# Changing an antibody Fv against a bacterial HMA domain-containing protein

The target, a bacterial HMA domain-containing protein: MKTLDLKIEGMSCGHCVMAVKKELSKLTGVTVESVEVGKARVQIDDAAVSPERLKKAIEEAGYRVVAYS

The starting Fv: VH: QVQLVQSGAEVKKPGSSVKVSCKASGGSLYNYYVSWVRQAPGQGLEWMGGIFQILGRTNYAQKFQGRVTITADESTSTAYMELSSLRSEDTAVYYCAREGNYVADEDTDDDDEKEIWGQGTTVTVSS VL: QSALTQPASVSASPGQSITISCTGTSSDVDALEYVSWYQQHPGKAPKLLIFDVSKRPSGVSHRFSGSKSGNTASLTISGLQAEDEADYYCASMGANGDDVFGTGTKVTVL

A model of the two together, with the target as the first chain:
């Protein structure tokens, strides 16, 4: 398991935070540690999920990943 | 300054429907979550549902599923809540609220867009 | 639907501090991930005091503070003033779009 911090553009409200959390929670191999305005922290299983899959899930919520760390 | 202006008070008979409007004056609803909340006389606040137009999402409280319809018209910056099969227990003040937007990296409060509530619409259901 | 439980009423004298609790029920262990607090004076729309557990919108007095521990969120009003006499509600946002208000607390300034 690897901890990954995401910086997310367009996520500025409480319902925005909860929408991103919902989409990330659908992903196998992803554990959501926190979601706050503009950022998320997840634990990922590198064998089960790719950074591209994380990006796509957030984009389907209507937001954009602009940085990883 | 953005204001949410709701339609006027209504008196309805049991079994009918009511449709309340909520217009953003001086702003937009498209990229904000808009909630509908009611309050019966002497009672607490009760969330009915909400709409997030930019995400194409509409949510309903389970209690109101099947009786409430929430819609919006981007061209007029107006959200609507329709409640059907009215009963006397539906007598309440109905509010719309536009959720605020907050800047994650800012230390100053001046850049935040505050949450805004409409003035409320009184719906009375009586025979 | 889960409800958030609040005490029905709290009272104190001017200048004192009070704390209002907001506790989730059995099926919503993490219901308090995003908590807001509202003040409502009679005949008026609610006013947002606290969002995201502890953050204040601009223009809200620093006398209002929010916190969370376990499955209980708290609103603290310090330096109680006559104008603080109102009803107070917590609210939470669910991941599936299920929002809920607390049962409400009437604050009386003695």
């Amino acid at each position: 398991m690897k901890t990954l911090d995401l910086k997310i553009e367009g996520m500025s409200c409480g319902h925005c935070v909860m929408a991103v959390k919902k989409e990330l929670s659908k992903l196998t191999g992803v554990t959501v540690e926190s979601v706050e305005v503009g950022k998320a922290r997840v634990q990922i299983d590198d064998a089960a999920v790719s950074p591209e899959r994380l990006k796509k899930a957030i984009e389907e919520a209507g937001y954009r990943v602009v940085a990883y760390s | 300054q953005v204001q949410l202006v709701q339609s006027g008070a209504e008196v309805k008979k049991p079994g009918s429907s009511v449709k309340v409007s909520c217009k953003a004056s001086g702003g937009s609803l498209y990229n904000y979550y808009v909630s509908w909340v009611r309050q019966a006389p002497g009672q607490g606040l009760e969330w009915m549902g909400g709409i997030f137009q930019i995400l194409g999402r509409t949510n309903y409280a389970q209690k109101f599923q099947g009786r409430v319809t929430i819609t919006a018209d981007e061209s007029t910056s107006t959200a609507y809540m329709e409640l059907s099969s009215l009963r006397s227990e539906d007598t309440a003040v109905y509010y719309c609220a536009r959720e605020g937007n907050y800047v994650a990296d800012e230390d100053t409060d001046d850049d935040d867009e505050k949450e805004i509530w409409g003035q409320g619409t009184t719906v009375t259901v009586s025979s | 639907q889960s409800a958030l439980t609040q005490p029905a009423s709290v009272s104190a004298s001017p200048g004192q501090s009070i704390t209002i609790s907001c506790t989730g029920t059995s099926s919503d262990v993490d219901a308090l991930e995003y908590v807001s607090w509202y003040q409502q004076h009679p005949g008026k729309a609610p006013k947002l005091l606290i969002f995201d557990v502890s953050k204040r919108p601009s223009g809200v007095s620093h006398r209002f503070s929010g916190s969370k521990s376990g499955n209980t969120a708290s609103l603290t009003i310090s330096g109680l003033q006559a104008e603080d006499e109102a009803d107070y509600y917590c609210a939470s946002m669910g991941a599936n779009g299920d929002d809920v208000f607390g049962t409400g607390t009437k604050v009386t300034v003695l």

The site combined a helical surface (G14, H15, C16, M18, A19, K21, K22, S25) with the G10–C13 loop, V37 and the A61–Y63 stretch. Antibody residues are marked VH or VL, and unmarked ones belong to the target. Numbering is sequential along each chain. All structures and binding outcomes here were computed, and none was measured.

## Trial 1: VL D99->H

VL D99->H, in CDR-L3, weakened the modelled interaction relative to the starting Fv. An acid gave way to a mostly neutral ring, but neither design could be placed reliably on the target, so contacts offered no explanation.

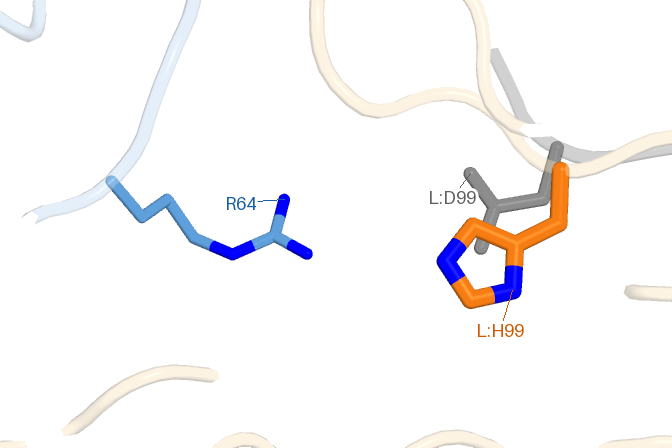
VL D99->H near target R64, with the old binder overlaid on the new pose, the old side chain gray, the new one orange and the target blue. In every panel, a dashed line is a polar contact in that particular model; the description keeps to bonds found in a majority of the models.

## Trial 2: VH Y33->F, VH L55->I, VL D99->G

Together, VH Y33->F (CDR-H1), VH L55->I (CDR-H2) and VL D99->G were predicted to diminish binding. The binding geometry remained uncertain, and no single change could be blamed.

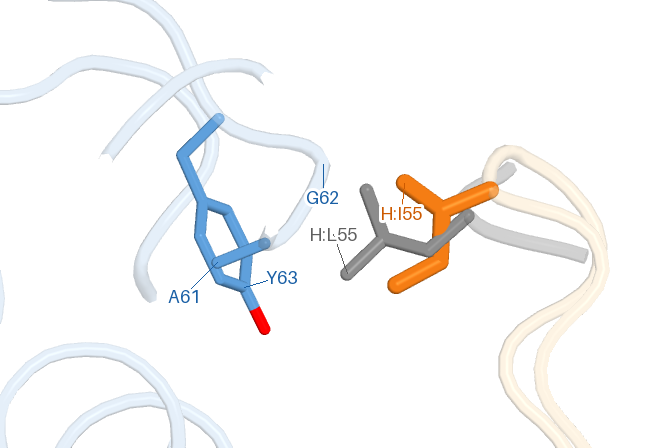
VH L55->I beside target A61, G62 and Y63, with the old binder overlaid on the new pose.

## Trial 3: VL A95->G

With VL A95->G in CDR-L3, predicted binding stayed about level. Removing the methyl group left the Fv's placement unresolved, and the starting design remained the current lead.

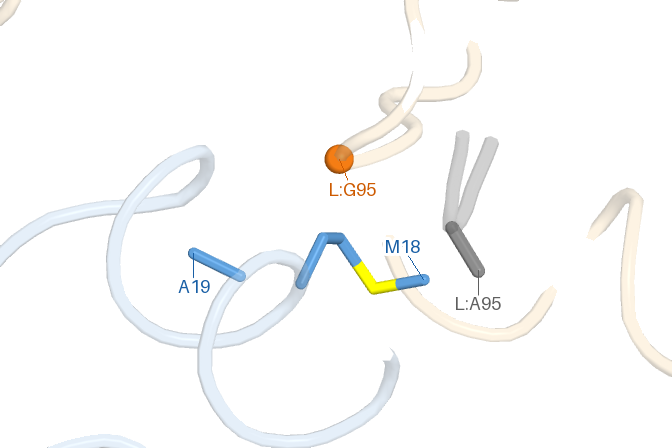
VL A95->G with target M18 and A19.

## Trial 4: VL A95->L

VL A95->L was predicted to boost binding and became the current lead. The model now settled on a credible arrangement, with leucine against M18, K21 and K22. Its longer side chain probably reached nonpolar surface, on the methionine and the lysine stems, that alanine and glycine could not.

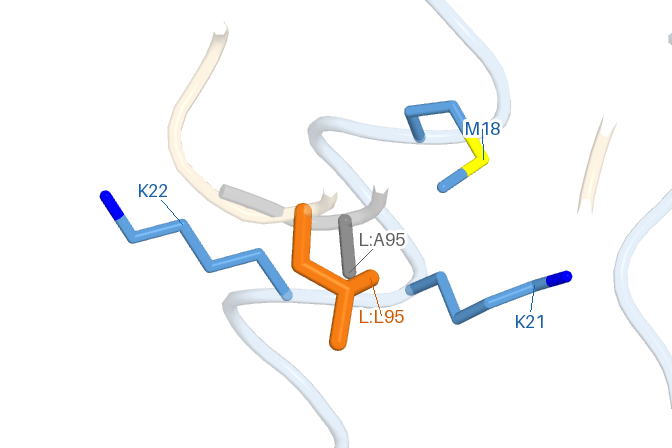
VL A95->L with target M18, K21 and K22.

## Trial 5: VH L55->K, VH Y102->Q, VL G97->L

The modelled interaction got stronger with VH L55->K, VH Y102->Q and VL G97->L, and all were kept. VH K55 lay against Y63, as leucine had, and added hydrogen bonds to the G10 and G62 backbone, whose carbonyls suit a lysine amine. In CDR-H3, VH Q102 retained the main-chain hydrogen bond with S12 and picked up V37. In CDR-L3, VL L97 covered M18, A19 and K22, where glycine had made no lasting contact.

Elsewhere, VH E99 and VL D99 let go of H15, and VH A104 left V37. The gains apparently outweighed these losses, though no change was tested alone.

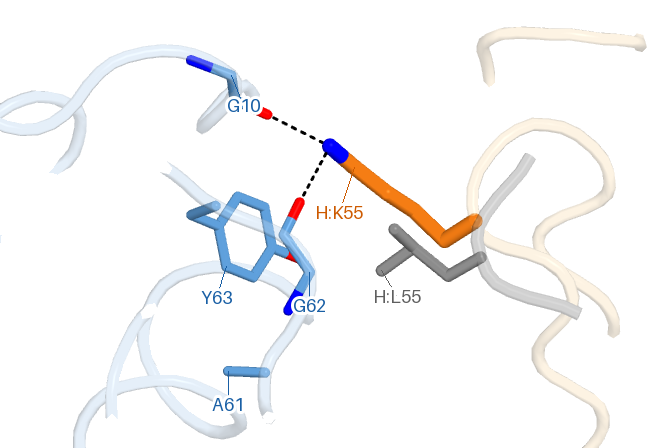
VH L55->K with target G10, A61, G62 and Y63.

## Trial 6: VH Y33->M

The VH Y33->M variant was predicted to bind more weakly and was dropped. Both side chains rested on H15, while VL D99 regained its hydrogen bond there and VL L97 lost K22. A flat ring may fit against histidine better than a flexible methionine does.

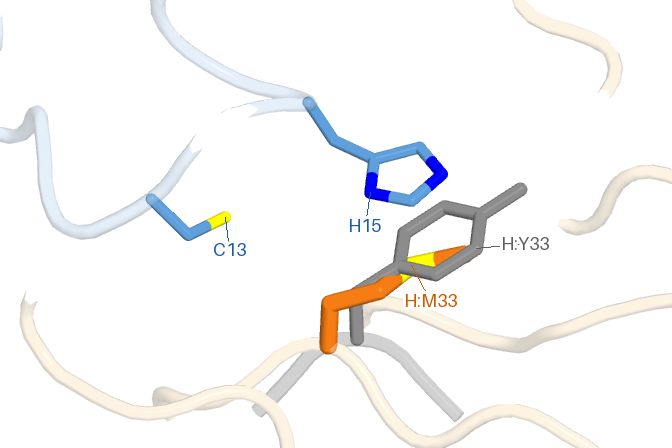
VH Y33->M with target C13 and H15.

## Trial 7: VH T58->I, VH G100->L, VL E33->D

Combining VH T58->I, VH G100->L and VL E33->D tightened predicted binding, making this the current lead. In CDR-L1, the shorter VL D33 preserved the M18 contact and K21 salt bridge, and also packed against K21. VH position 58 (CDR-H2) had no consistent contact before or after, and VH position 100 (CDR-H3) still only grazed S12 and C13.

Meanwhile, VH V103 met S12 and VL D99 hydrogen-bonded to H15. The loops may have seated better, but the credit could not be divided.

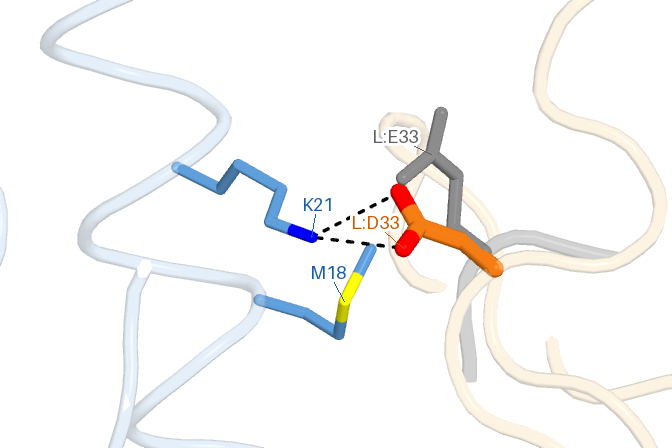
VL E33->D with target M18 and K21.

## Trial 8: VL Y34->D

VL Y34->D, in CDR-L1, made the modelled interaction much weaker and was discarded. Tyrosine had covered G14 and M18, whereas aspartate scarcely reached G14. VL D33 also stopped packing against K21, although VL D99 gained packing with H15. Glycine leaves a flat patch on a helix, which a ring probably covered far better than a small charged group.

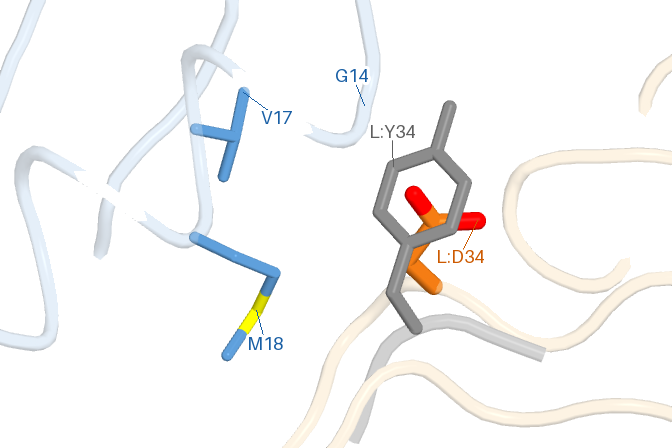
VL Y34->D with target G14, V17 and M18.

## Trial 9: VL G94->L

The Fv carrying VL G94->L was predicted to bind more tightly and took over as the current lead. Like glycine, this CDR-L3 leucine only brushed M18, but neighboring VL L95 regained contact with K22. The benefit may therefore have been indirect, since replacing glycine restricts a loop's flexibility.

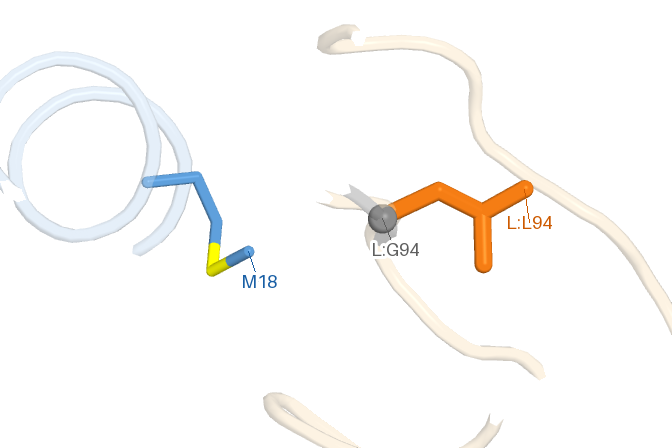
VL G94->L with target M18.

## Trial 10: VL L97->W

Predicted binding fell with VL L97->W, so leucine stayed. Tryptophan kept K22 but traded M18 for H15 and A19. Elsewhere, VL L95 gained M18 and VH K55 gained a hydrogen bond to the G10 backbone. These additions did not compensate, perhaps because the bulky ring fitted less well between M18 and K22.

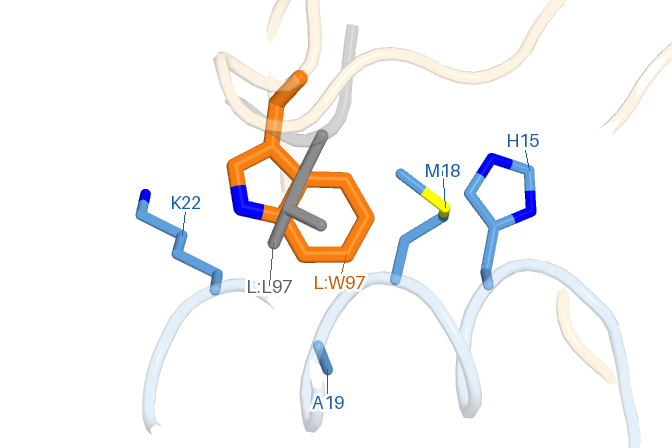
VL L97->W with target H15, M18, A19 and K22.

## Trial 11: VL Y34->T

VL Y34->T was predicted to diminish binding and was not kept. Threonine held on to M18 but lost G14. The setback was smaller than with aspartate, suggesting that M18 packing mattered and that tyrosine's reach to G14 added to it.

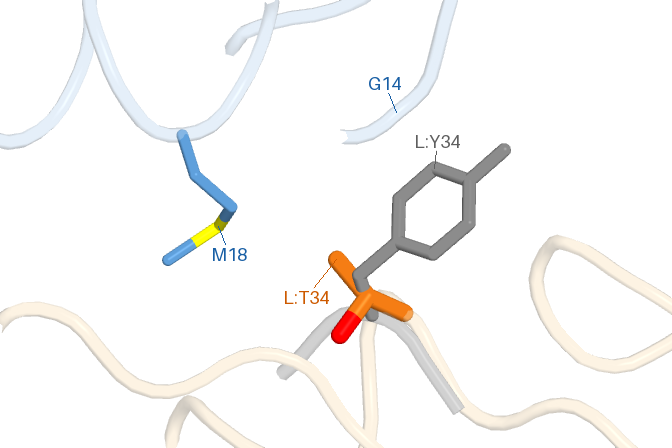
VL Y34->T with target G14 and M18.

## Trial 12: VH E99->T

After VH E99->T in CDR-H3, the modelled interaction got weaker, and the current lead stood. Glutamate had lain against C13 and hydrogen-bonded to H15 and the G14 backbone. Threonine merely skimmed H15, and a hydrogen bond gained between VH K55 and the G10 backbone did not make up the difference. Exposed amide groups at the start of a helix suit a carboxylate, and threonine probably lacked both the reach and the charge.

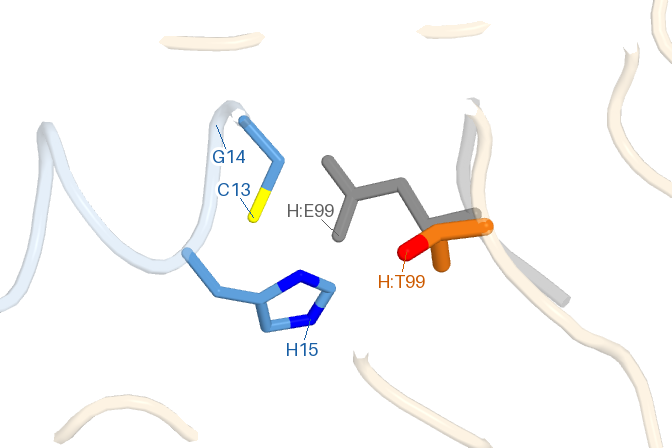
VH E99->T with target C13, G14 and H15.

## Trial 13: VH Q102->F, VH V103->F, VL L95->W

VH Q102->F, VH V103->F and VL L95->W sharply reduced predicted binding and were set aside. VH F102 preserved glutamine's contacts with S12, C13 and V37. VH position 103 switched from S12 to V37, while VH N101 gained packing and a hydrogen bond with S12. VL W95 gave up leucine's hold on K21 and K22 for glancing contact with K22 and S25. That loss was a plausible cause, but it was not isolated.

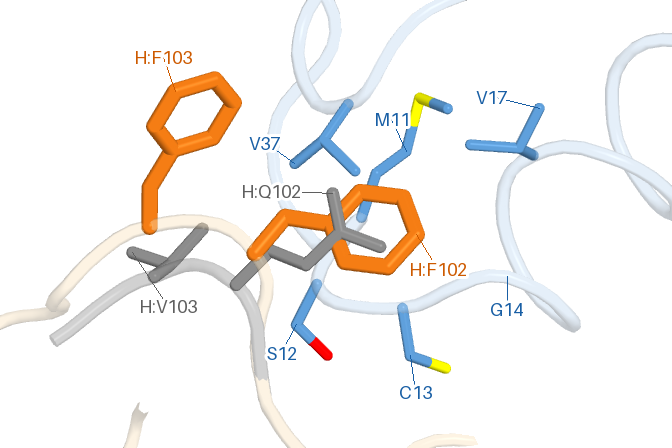
VH Q102->F and VH V103->F with target residues including S12, C13 and V37.

## Trial 14: VH F52->Y, VL Y34->D, VL M93->F

With VH F52->Y, VL Y34->D and VL M93->F, the Fv was predicted to bind far more weakly, and none was kept. VH Y52 (CDR-H2) retained C16 but exchanged C13 packing for a hydrogen bond to S12. VL F93 (CDR-L3) kept H15 and M18 but lost G14, and VL L95 came away from K21 and K22. VL D34 again lost M18 and hardly met G14. That change had been very costly alone, so the other two could not be judged.

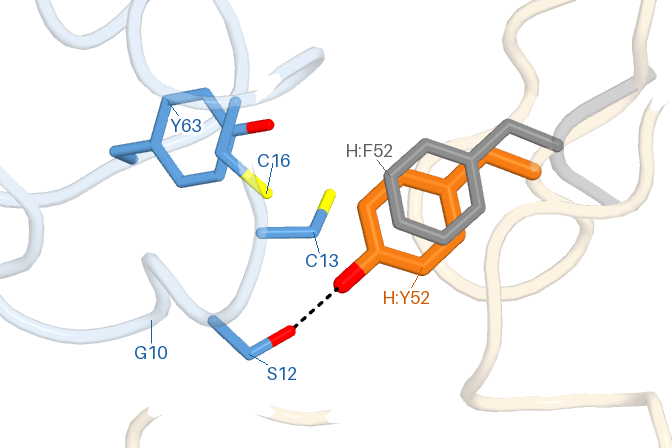
VH F52->Y with target G10, S12, C13, C16 and Y63.

## Trial 15: VH L100->H

VH L100->H left the modelled interaction essentially unchanged, and leucine was retained. Both residues sat at the fringe of S12 and C13, which probably explained the tolerance.

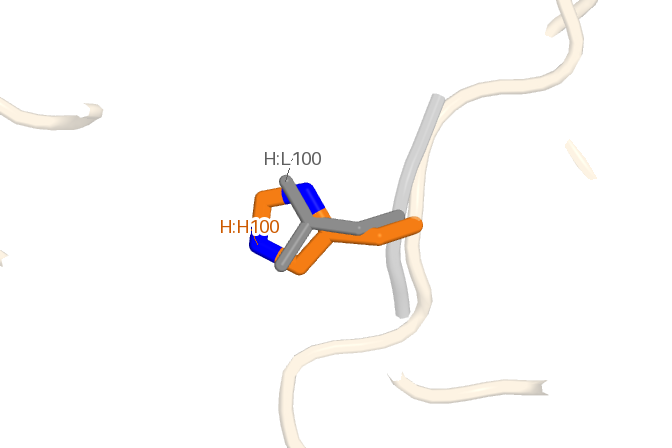
VH L100->H, with no target residue near enough to draw.

## The resulting design and what the target favored

The best design overall came from trial 9: VH: QVQLVQSGAEVKKPGSSVKVSCKASGGSLYNYYVSWVRQAPGQGLEWMGGIFQIKGRINYAQKFQGRVTITADESTSTAYMELSSLRSEDTAVYYCARELNQVADEDTDDDDEKEIWGQGTTVTVSS VL: QSALTQPASVSASPGQSITISCTGTSSDVDALDYVSWYQQHPGKAPKLLIFDVSKRPSGVSHRFSGSKSGNTASLTISGLQAEDEADYYCASMLLNLDDVFGTGTKVTVL

It carried VH L55->K, T58->I, G100->L and Y102->Q, plus VL E33->D, G94->L, A95->L and G97->L. It had a confidently modelled interface and was predicted to bind far more tightly than the start.

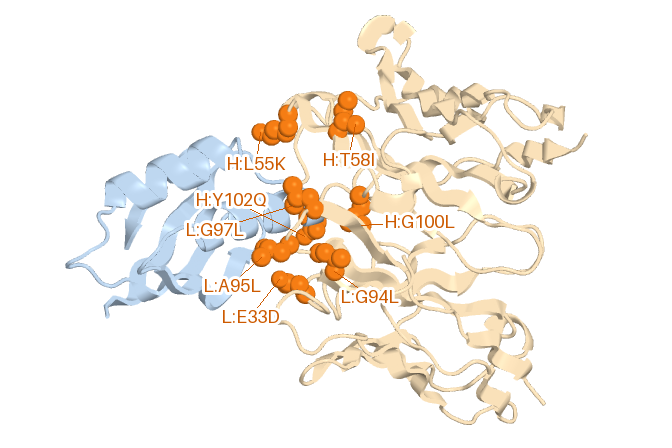
The final complex, with the target pale blue, the Fv pale orange and side chains changed from the start as orange spheres.

Along the target helix, the predictions favored nonpolar cover: leucines at VL 95 and 97 across M18, K21 and K22, and VL Y34 and VL M93 over G14 and M18. An acid at VL 33 paired with K21, and leucine at VL 94 seemed to help indirectly.

Around H15, they favored a long acid at VH 99, tyrosine at VH 33 and aspartate at VL 99. VH F52 covered C13 and C16, while VH K55, VH R57 and VH Q102 hydrogen-bonded to the backbone at G62, A61 and S12 respectively, though their individual worth was untested.

The predictions argued against small polar replacements for VL Y34 or VH E99, methionine at VH 33 and tryptophan at VL 97. Adding several bulky aromatics together also fared poorly, which suggested that fit mattered more than size.